How can a small protein cover exposed hydrophobic side chains while also satisfying the charged and polar groups around them? That is the problem posed by this patch of helices and loops on the radical SAM core domain of RlmN, a dual-specificity RNA methyltransferase from Psychrobacter arcticus.

Target sequence: LNGRKTLCISSQVGCALDCSFCSTGKQGFERDLTAAEILGQLWVANASYMSDENDSLENIDHSLWENNVTNVVMMGMGEPLLNYRPVVSSMELMLSDHAYGLSKRRVTLSTSGVVPKMYELAKELDVALAISLHAPNDELRNELVPINKKYPLEQLMAAARNYVFDVNPRHKKHVTIEYVMLDGVNDSNEHAEQLVALLGDLPSKINLIPFNPFPHANYDKSSNNRIHAFSNILSEAGFVCTIRQTRGDD

Starting minibinder, 66 residues: MMTEKEQREFLEEMKASGYYSDELIQTFREAIEEYRESGRLGKIIISGILTHIAARTRKRQREEAQ

A model of the two together, with the target as the first chain:
Amino acid sequence: LNGRKTLCISSQVGCALDCSFCSTGKQGFERDLTAAEILGQLWVANASYMSDENDSLENIDHSLWENNVTNVVMMGMGEPLLNYRPVVSSMELMLSDHAYGLSKRRVTLSTSGVVPKMYELAKELDVALAISLHAPNDELRNELVPINKKYPLEQLMAAARNYVFDVNPRHKKHVTIEYVMLDGVNDSNEHAEQLVALLGDLPSKINLIPFNPFPHANYDKSSNNRIHAFSNILSEAGFVCTIRQTRGDD
Amino acid sequence: MMTEKEQREFLEEMKASGYYSDELIQTFREAIEEYRESGRLGKIIISGILTHIAARTRKRQREEAQ
Repeated sequence: LNGRKTLCISSQVGCALDCSFCSTGKQGFERDLTAAEILGQLWVANASYMSDENDSLENIDHSLWENNVTNVVMMGMGEPLLNYRPVVSSMELMLSDHAYGLSKRRVTLSTSGVVPKMYELAKELDVALAISLHAPNDELRNELVPINKKYPLEQLMAAARNYVFDVNPRHKKHVTIEYVMLDGVNDSNEHAEQLVALLGDLPSKINLIPFNPFPHANYDKSSNNRIHAFSNILSEAGFVCTIRQTRGDD
Repeated sequence: MMTEKEQREFLEEMKASGYYSDELIQTFREAIEEYRESGRLGKIIISGILTHIAARTRKRQREEAQ
């Protein structure tokens, strides 16, 4: 029970991408985080596990620090690959045995698909990769994830295959596909079949995310029956498919 | 907590070790400068990060020497 403590961290203040289903995207972009600020998120989280609420952060004995956060996912605010160098530098320290020593399988970078930077990342860093895909074809993805207009699915899938197959293949065995379930938008059986065809033989785990509505959102959450029907098609095609439990509305 | 002098001395130790890129070291050098004039929290966080890294680096170096 005490084996995993997952921290979600941000790469930017504000979001440079304007995804139509994301509440934080409506606030706009303010700035990139530095590597020190990115690591600061991990430090603060570990510090909070080591002290009660009355202890000063100044009094924490870092020499006794055991790595309380076990898993880091960069899925918070921002597109990590648009803040490339600070993100890579911070994650190098998260992995380094001389610093944080986290397992490469437990540090995840999530991207909407900044394709040229995905190729650079494959050469520089060995972390788990998640792709915020959200649609199985370009027409829909152009609408939901506007960066798709610059880097369409064919290019995105080629970059994902390069990450998995072409550099240290024993270390990068699959990608995680993130797919938000939007009622009547991307959740049909045909869309699930298109997703199967799109992924092909790319080793993938698919994480279906029930939409969490927010004020003025133009979308609704897919029904549980719809999500399970979608999931069954993926599983029958041989993909590991999970459904993220929701924690209630914002 | 590391003083600013100790932080800068550790950055030189990081450079000499060869474990860290010059870009990473420069990132911390810039953070130290930026937080010199900031509120107490920024100083605490950068000191905490460097203290943690120093403890782990020195532990690994001792283990490698054995």

All structures and binding effects here are computed, and none has been measured. Each variant adds two mutations to the template, meaning the best design so far. Residues belong to the binder unless marked as the target's.

## Variant 1

Q: Assume I46→W and G48→L are introduced. Is binding predicted to drop?

A: Yes, it is predicted to drop. In the template's helix 3, I46 only grazes target A36, and the G48 backbone hydrogen-bonds to target W43. Larger side chains may crowd this close approach, but the variant has no reliable modelled placement to confirm that.

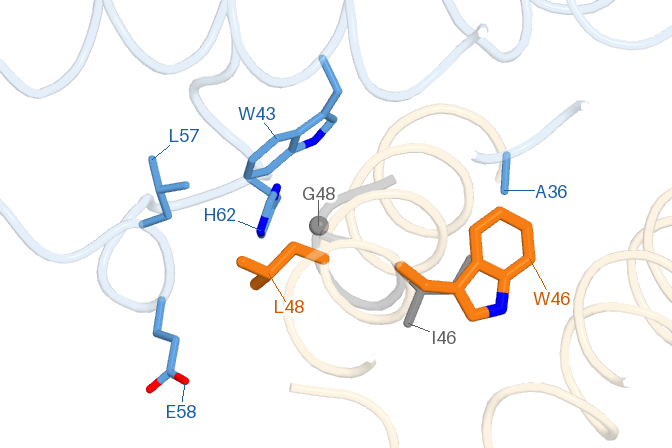
G48→L and I46→W, with old side chains gray, new ones orange, and target residues including A36 and W43 blue. Here and below, any dashes link polar atoms that lie close in one sampled model; the text goes by what most predictions agree on, which may be fewer bonds.

## Variant 2

Q: In which direction do I49→V and R56→F push predicted binding?

A: Downward. Valine keeps the contacts of I49 with target L39 and W43. F56 lies against target W65 and A99, but loses arginine's contact with target H98 and its hydrogen bond to the target A99 backbone. Thinner packing or the missing bond could be responsible.

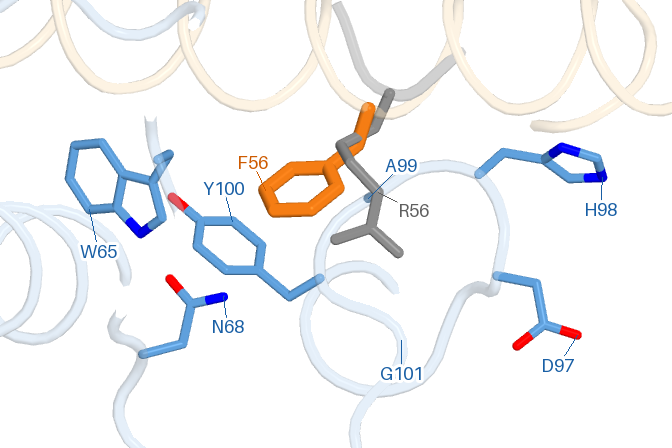
R56→F beside target W65, H98 and A99.

## Variant 3

Q: Do I49→E and H52→K compromise recognition of the target?

A: Yes, predicted recognition suffers severely. The variant cannot be placed with confidence. In the template, I49 rests on target L39 and W43, and H52 on target W65 and Y100. Burying charges against these largely nonpolar side chains would probably be costly.

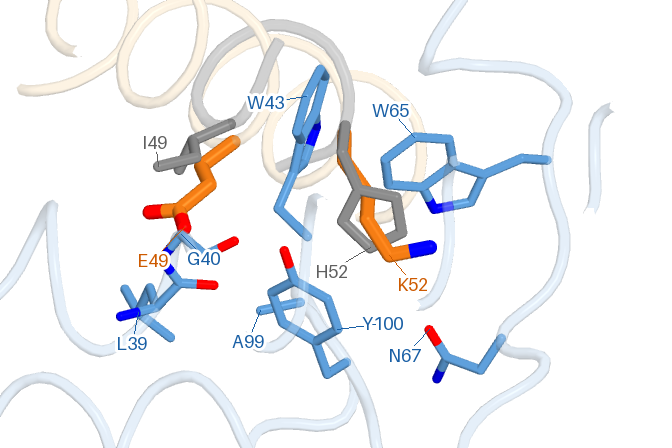
I49→E and H52→K with target L39, W43, W65 and Y100.

## Variant 4

Q: Suppose Y20→R and I49→L are made. Is binding expected to fall?

A: Yes, it is expected to fall steeply. The template's loop residue Y20 touches target L93 and hydrogen-bonds to the target H98 backbone. Arginine may replace that ring poorly, and leucine's different branching may fit target L39 and W43 less well. No dependable model of the complex settles the matter.

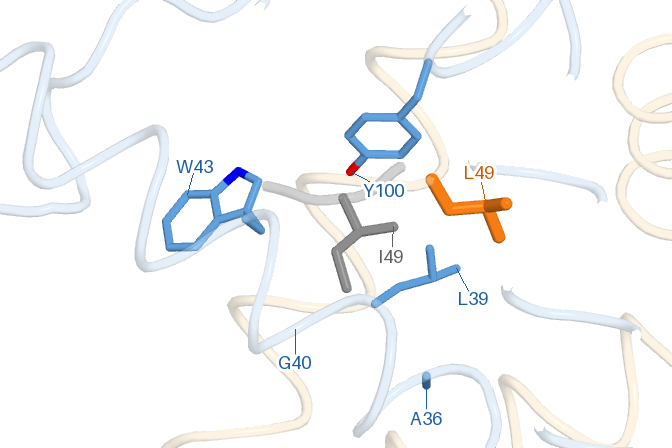
I49→L, overlaid on the template's pose, near target L39 and W43.

## Variant 5

Q: Which way do I45→L and I49→V move predicted binding?

A: Down. The original isoleucines together cover target L39, W43 and V44. Both replacements remain hydrophobic, which suggests that shape matters too, although the variant's placement is uncertain.

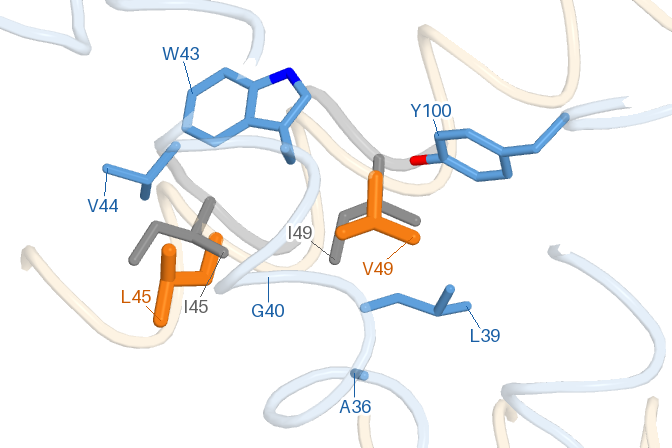
I45→L and I49→V with target L39, W43 and V44.

## Variant 6

Q: Do E23→Q and R40→Y impair recognition?

A: No, predicted recognition improves greatly, and this variant becomes the template. Two salt bridges give way to hydrogen bonds, from Q23 to target R85 and from Y40 to target E58. Helix 2 also gains packing, with L24 reaching target E92 and T27 reaching target R85 and S89. Exposed salt bridges often contribute little because water competes for the charges, so neutral partners may serve better here. Neither mutation can be credited alone.

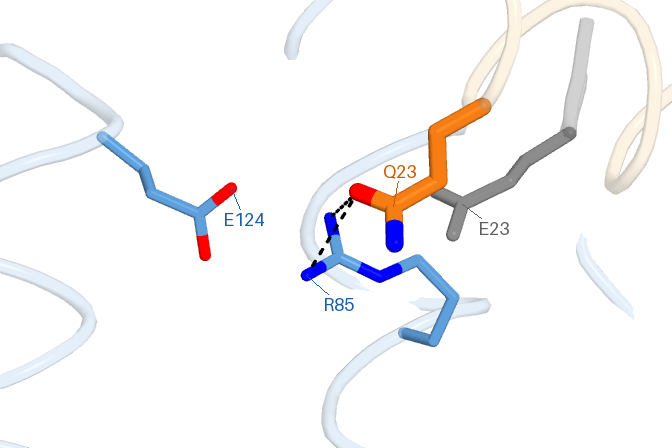
E23→Q beside target R85 and E124.

## Variant 7

Q: Assume I44→V and G48→D are introduced. Is binding predicted to weaken?

A: Yes, it is predicted to weaken sharply. Position 44 leaves target L57 and E58 for target W43, to which D48 hydrogen-bonds. The binder shifts, and A31 loses target A35 and A36. As in variant 1, there may be too little room for a side chain at position 48.

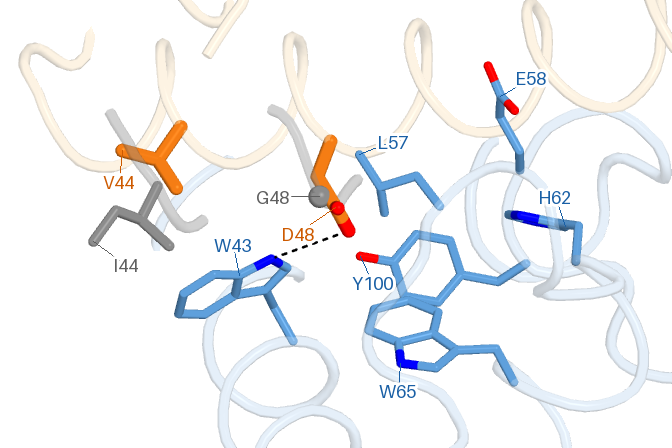
G48→D and I44→V with target W43, L57 and E58.

## Variant 8

Q: In which direction do L24→T and F28→Y push predicted binding?

A: Far downward. Yet hydrogen bonds are added, from T24 to target S89 and E92, and from Y28 to target S90 and the target A35 backbone. Both positions lie against target L93 before and after, so the new bonds may not repay the cost of removing water from hydroxyls in a greasy setting.

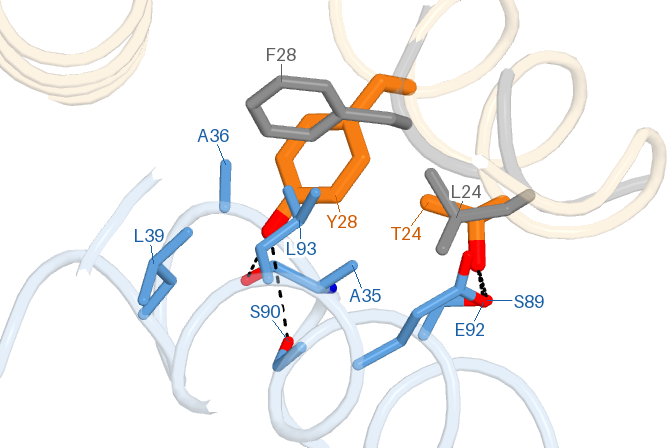
F28→Y and L24→T with target A35, S89, S90, E92 and L93.

## Variant 9

Q: Do A31→F and L50→F compromise recognition?

A: No, predicted recognition improves, and both mutations join the template. Alanine touches only target A35 and A36, whereas F31 also reaches target L39 and L93. Position 50 has no steady target contact before or after. Filling the hydrophobic patch is the likelier explanation, though F31 is not tested alone.

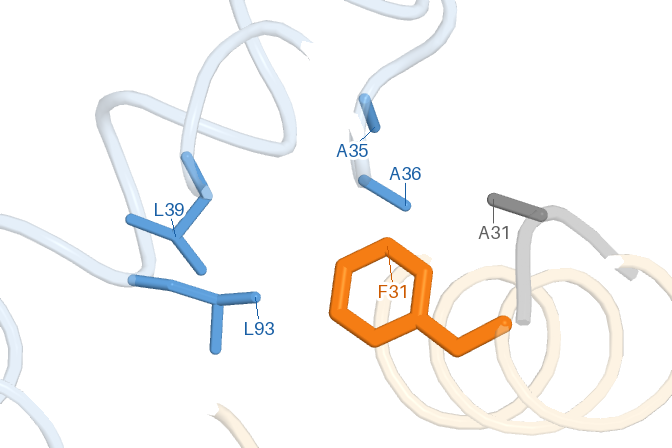
A31→F near target A35, A36, L39 and L93, with the old binder overlaid on the new pose.

## Variant 10

Q: Suppose Y20→T and I45→V are made. Is binding predicted to drop?

A: Yes, a large drop is predicted. T20 gives up both the packing against target L93 and the hydrogen bond to the target H98 backbone. V45 keeps target W43 but loses target V44. Both replacements appear too short to do the original jobs.

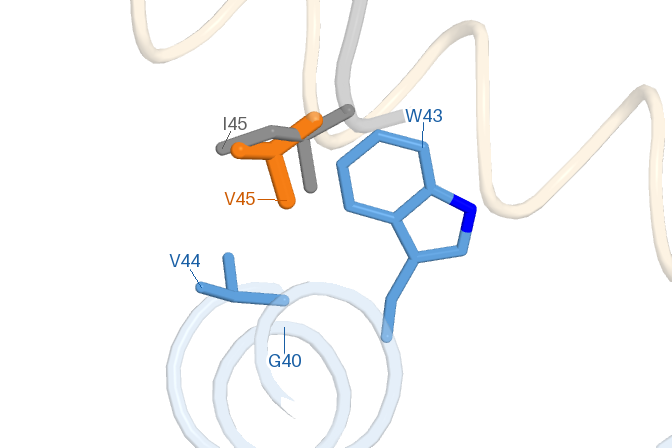
I45→V beside target G40, W43 and V44.

## Variant 11

Q: Where do L24→V and R60→A take predicted binding?

A: Downward. V24 retains target E92 and L93 but no longer reaches target S89. A60 loses arginine's contact with target D97 and only brushes target H98. Reduced coverage at either position could explain the decline.

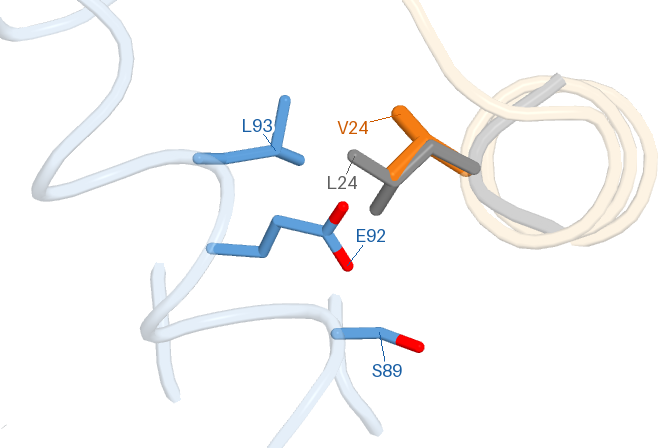
L24→V beside target S89, E92 and L93.

## Variant 12

Q: Do L24→K and E34→Y impair recognition?

A: Yes, predicted recognition is impaired. K24 keeps target E92 but loses target S89 and L93. Y34 trades a hydrogen bond with target T34 for one with target E37, removing a close pairing of negative charges. That looks helpful, so the lost leucine packing is the more plausible cause.

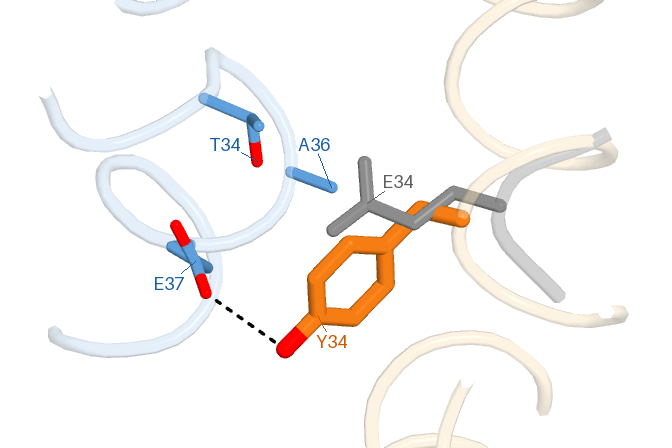
E34→Y beside target T34, A36 and E37.

## Variant 13

Q: Assume H52→T and R56→Y are introduced. Is binding expected to fall?

A: No, it is expected to stay about level, and the template is kept. T52 still touches target W65 and Y100, and hydrogen-bonds to target W43. Y56 keeps only target A99 and Y100, but R60 takes over the hydrogen bond to the target D97 backbone, perhaps compensating.

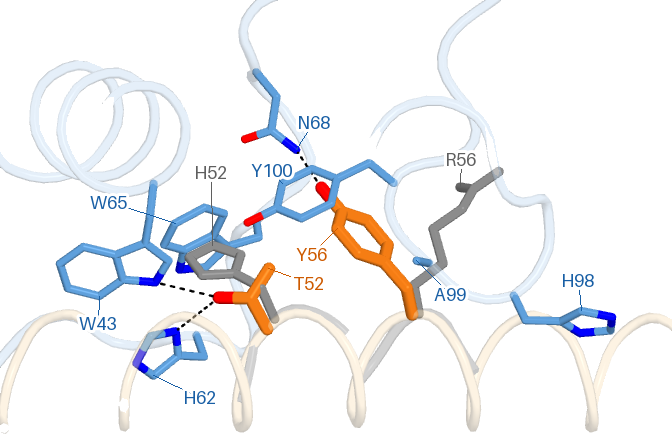
R56→Y and H52→T with target W43, W65, A99 and Y100.

## Variant 14

Q: In which direction do E34→K and I45→P push predicted binding?

A: Steeply downward. K34 loses the hydrogen bond to target T34, and P45 loses target V44. Proline lacks a backbone NH and may distort helix 3. That would fit the wider losses, as Y40 no longer bonds to target E58 and F31 leaves target L39 and L93.

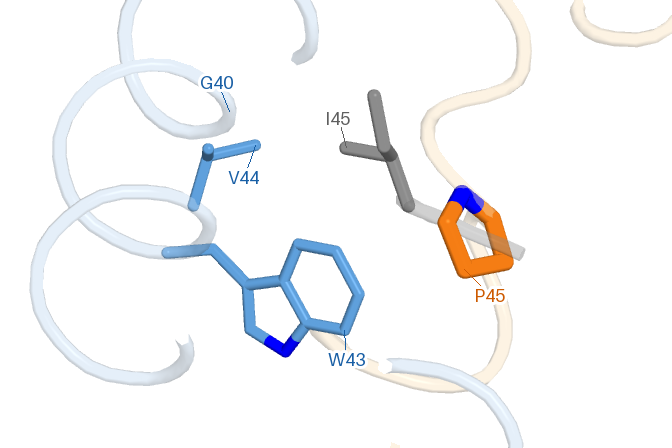
I45→P beside target G40, W43 and V44.

## Variant 15

Q: Do Q23→R and R60→K compromise recognition?

A: No, predicted recognition is essentially unaffected, and the template stays. R23 forms a salt bridge with target E124 but sits near the positive target R85, so the effects may cancel. K60 preserves arginine's charge and its contact with target D97, and adds target H98.

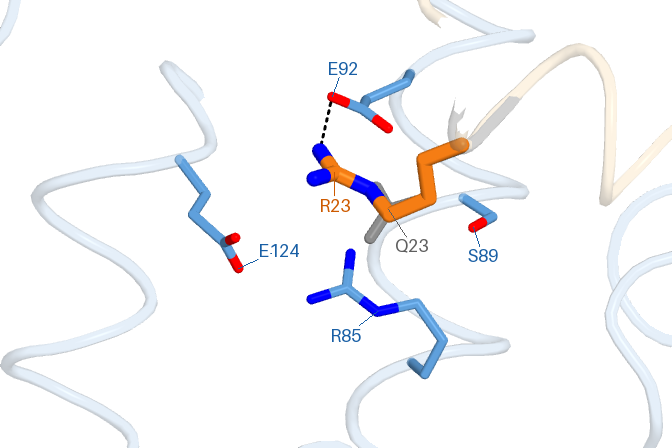
Q23→R beside target R85 and E124.

## Variant 16

Q: Suppose I49→M and R56→A are made. Is binding predicted to weaken?

A: No, it is predicted to hold roughly steady, and neither mutation is carried forward. Flexible M49 keeps target L39 and W43 while adding target A36 and G40. Of arginine's broad contacts, A56 retains only target A99. Either a gain offsets a loss, or R56 matters less than its contacts suggest.

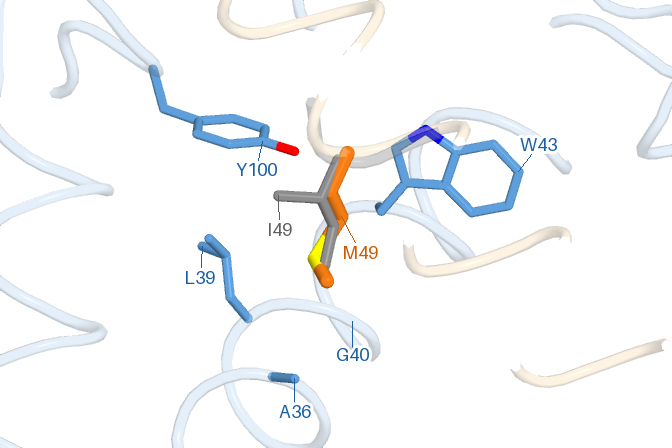
I49→M with target A36, L39, G40 and W43.

## Variant 17

Q: Which way do I46→F and A55→P move predicted binding?

A: Far down. F46 touches target A36, just as isoleucine does. P55 loses target S63, and neighbouring R56 loses target Y100 and moves its hydrogen bond along the target backbone. These modest changes hardly explain so large a fall, and helix strain from proline may contribute.

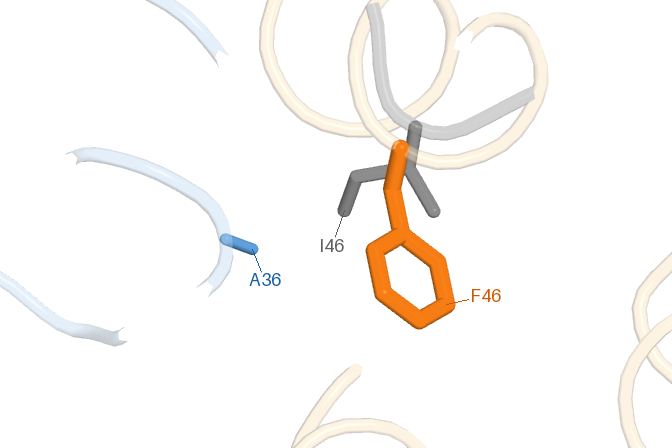
I46→F beside target A36.

## Variant 18

Q: Do Y19→L and F31→L compromise recognition?

A: Yes, predicted recognition is compromised. L19 keeps tyrosine's contact with target H98, but L31 holds only target A36, giving up target A35, L39 and L93. Together with variant 9, this suggests that position 31 benefits from the reach of an aromatic ring.

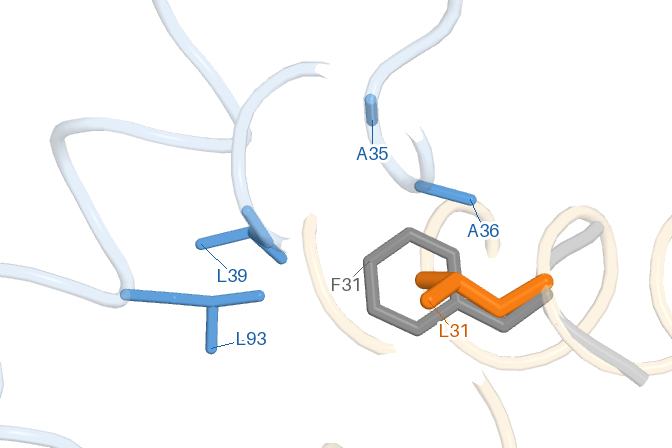
F31→L with target A35, A36, L39 and L93.

## What this target asks of a binder

The best design is variant 9, which carries E23→Q, A31→F, R40→Y and L50→F and is predicted to bind far better than the start.

Final sequence: MMTEKEQREFLEEMKASGYYSDQLIQTFREFIEEYRESGYLGKIIISGIFTHIAARTRKRQREEAQ

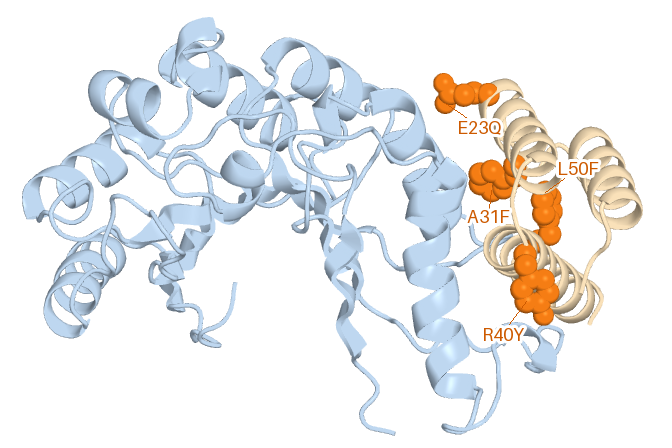
The final complex, with the target pale blue, the binder pale orange, and side chains that differ from the start as orange spheres.

Because mutations come in pairs, preferences at single positions are inferences. The predictions favor a closely fitted hydrophobic centre. On helix 2, L24, F28 and F31 gather around target L93, with F31 extending to target A35, A36 and L39. On helix 3, I45 and I49 cover target W43, and G48 allows a close backbone approach. Methionine may also serve at position 49.

Around that centre, the predictions favor neutral polar side chains: Q23 at target R85, Y40 at target E58, and Y20 spanning target L93 and the target H98 backbone. Positions 52, 56 and 60, which face the target's loops, appear more tolerant, and position 23 can accept arginine.

The predictions argue against shortening the central side chains or giving them charges or hydroxyls, even when new hydrogen bonds result. They also disfavor replacing G48 with a larger residue or placing proline in helix 3.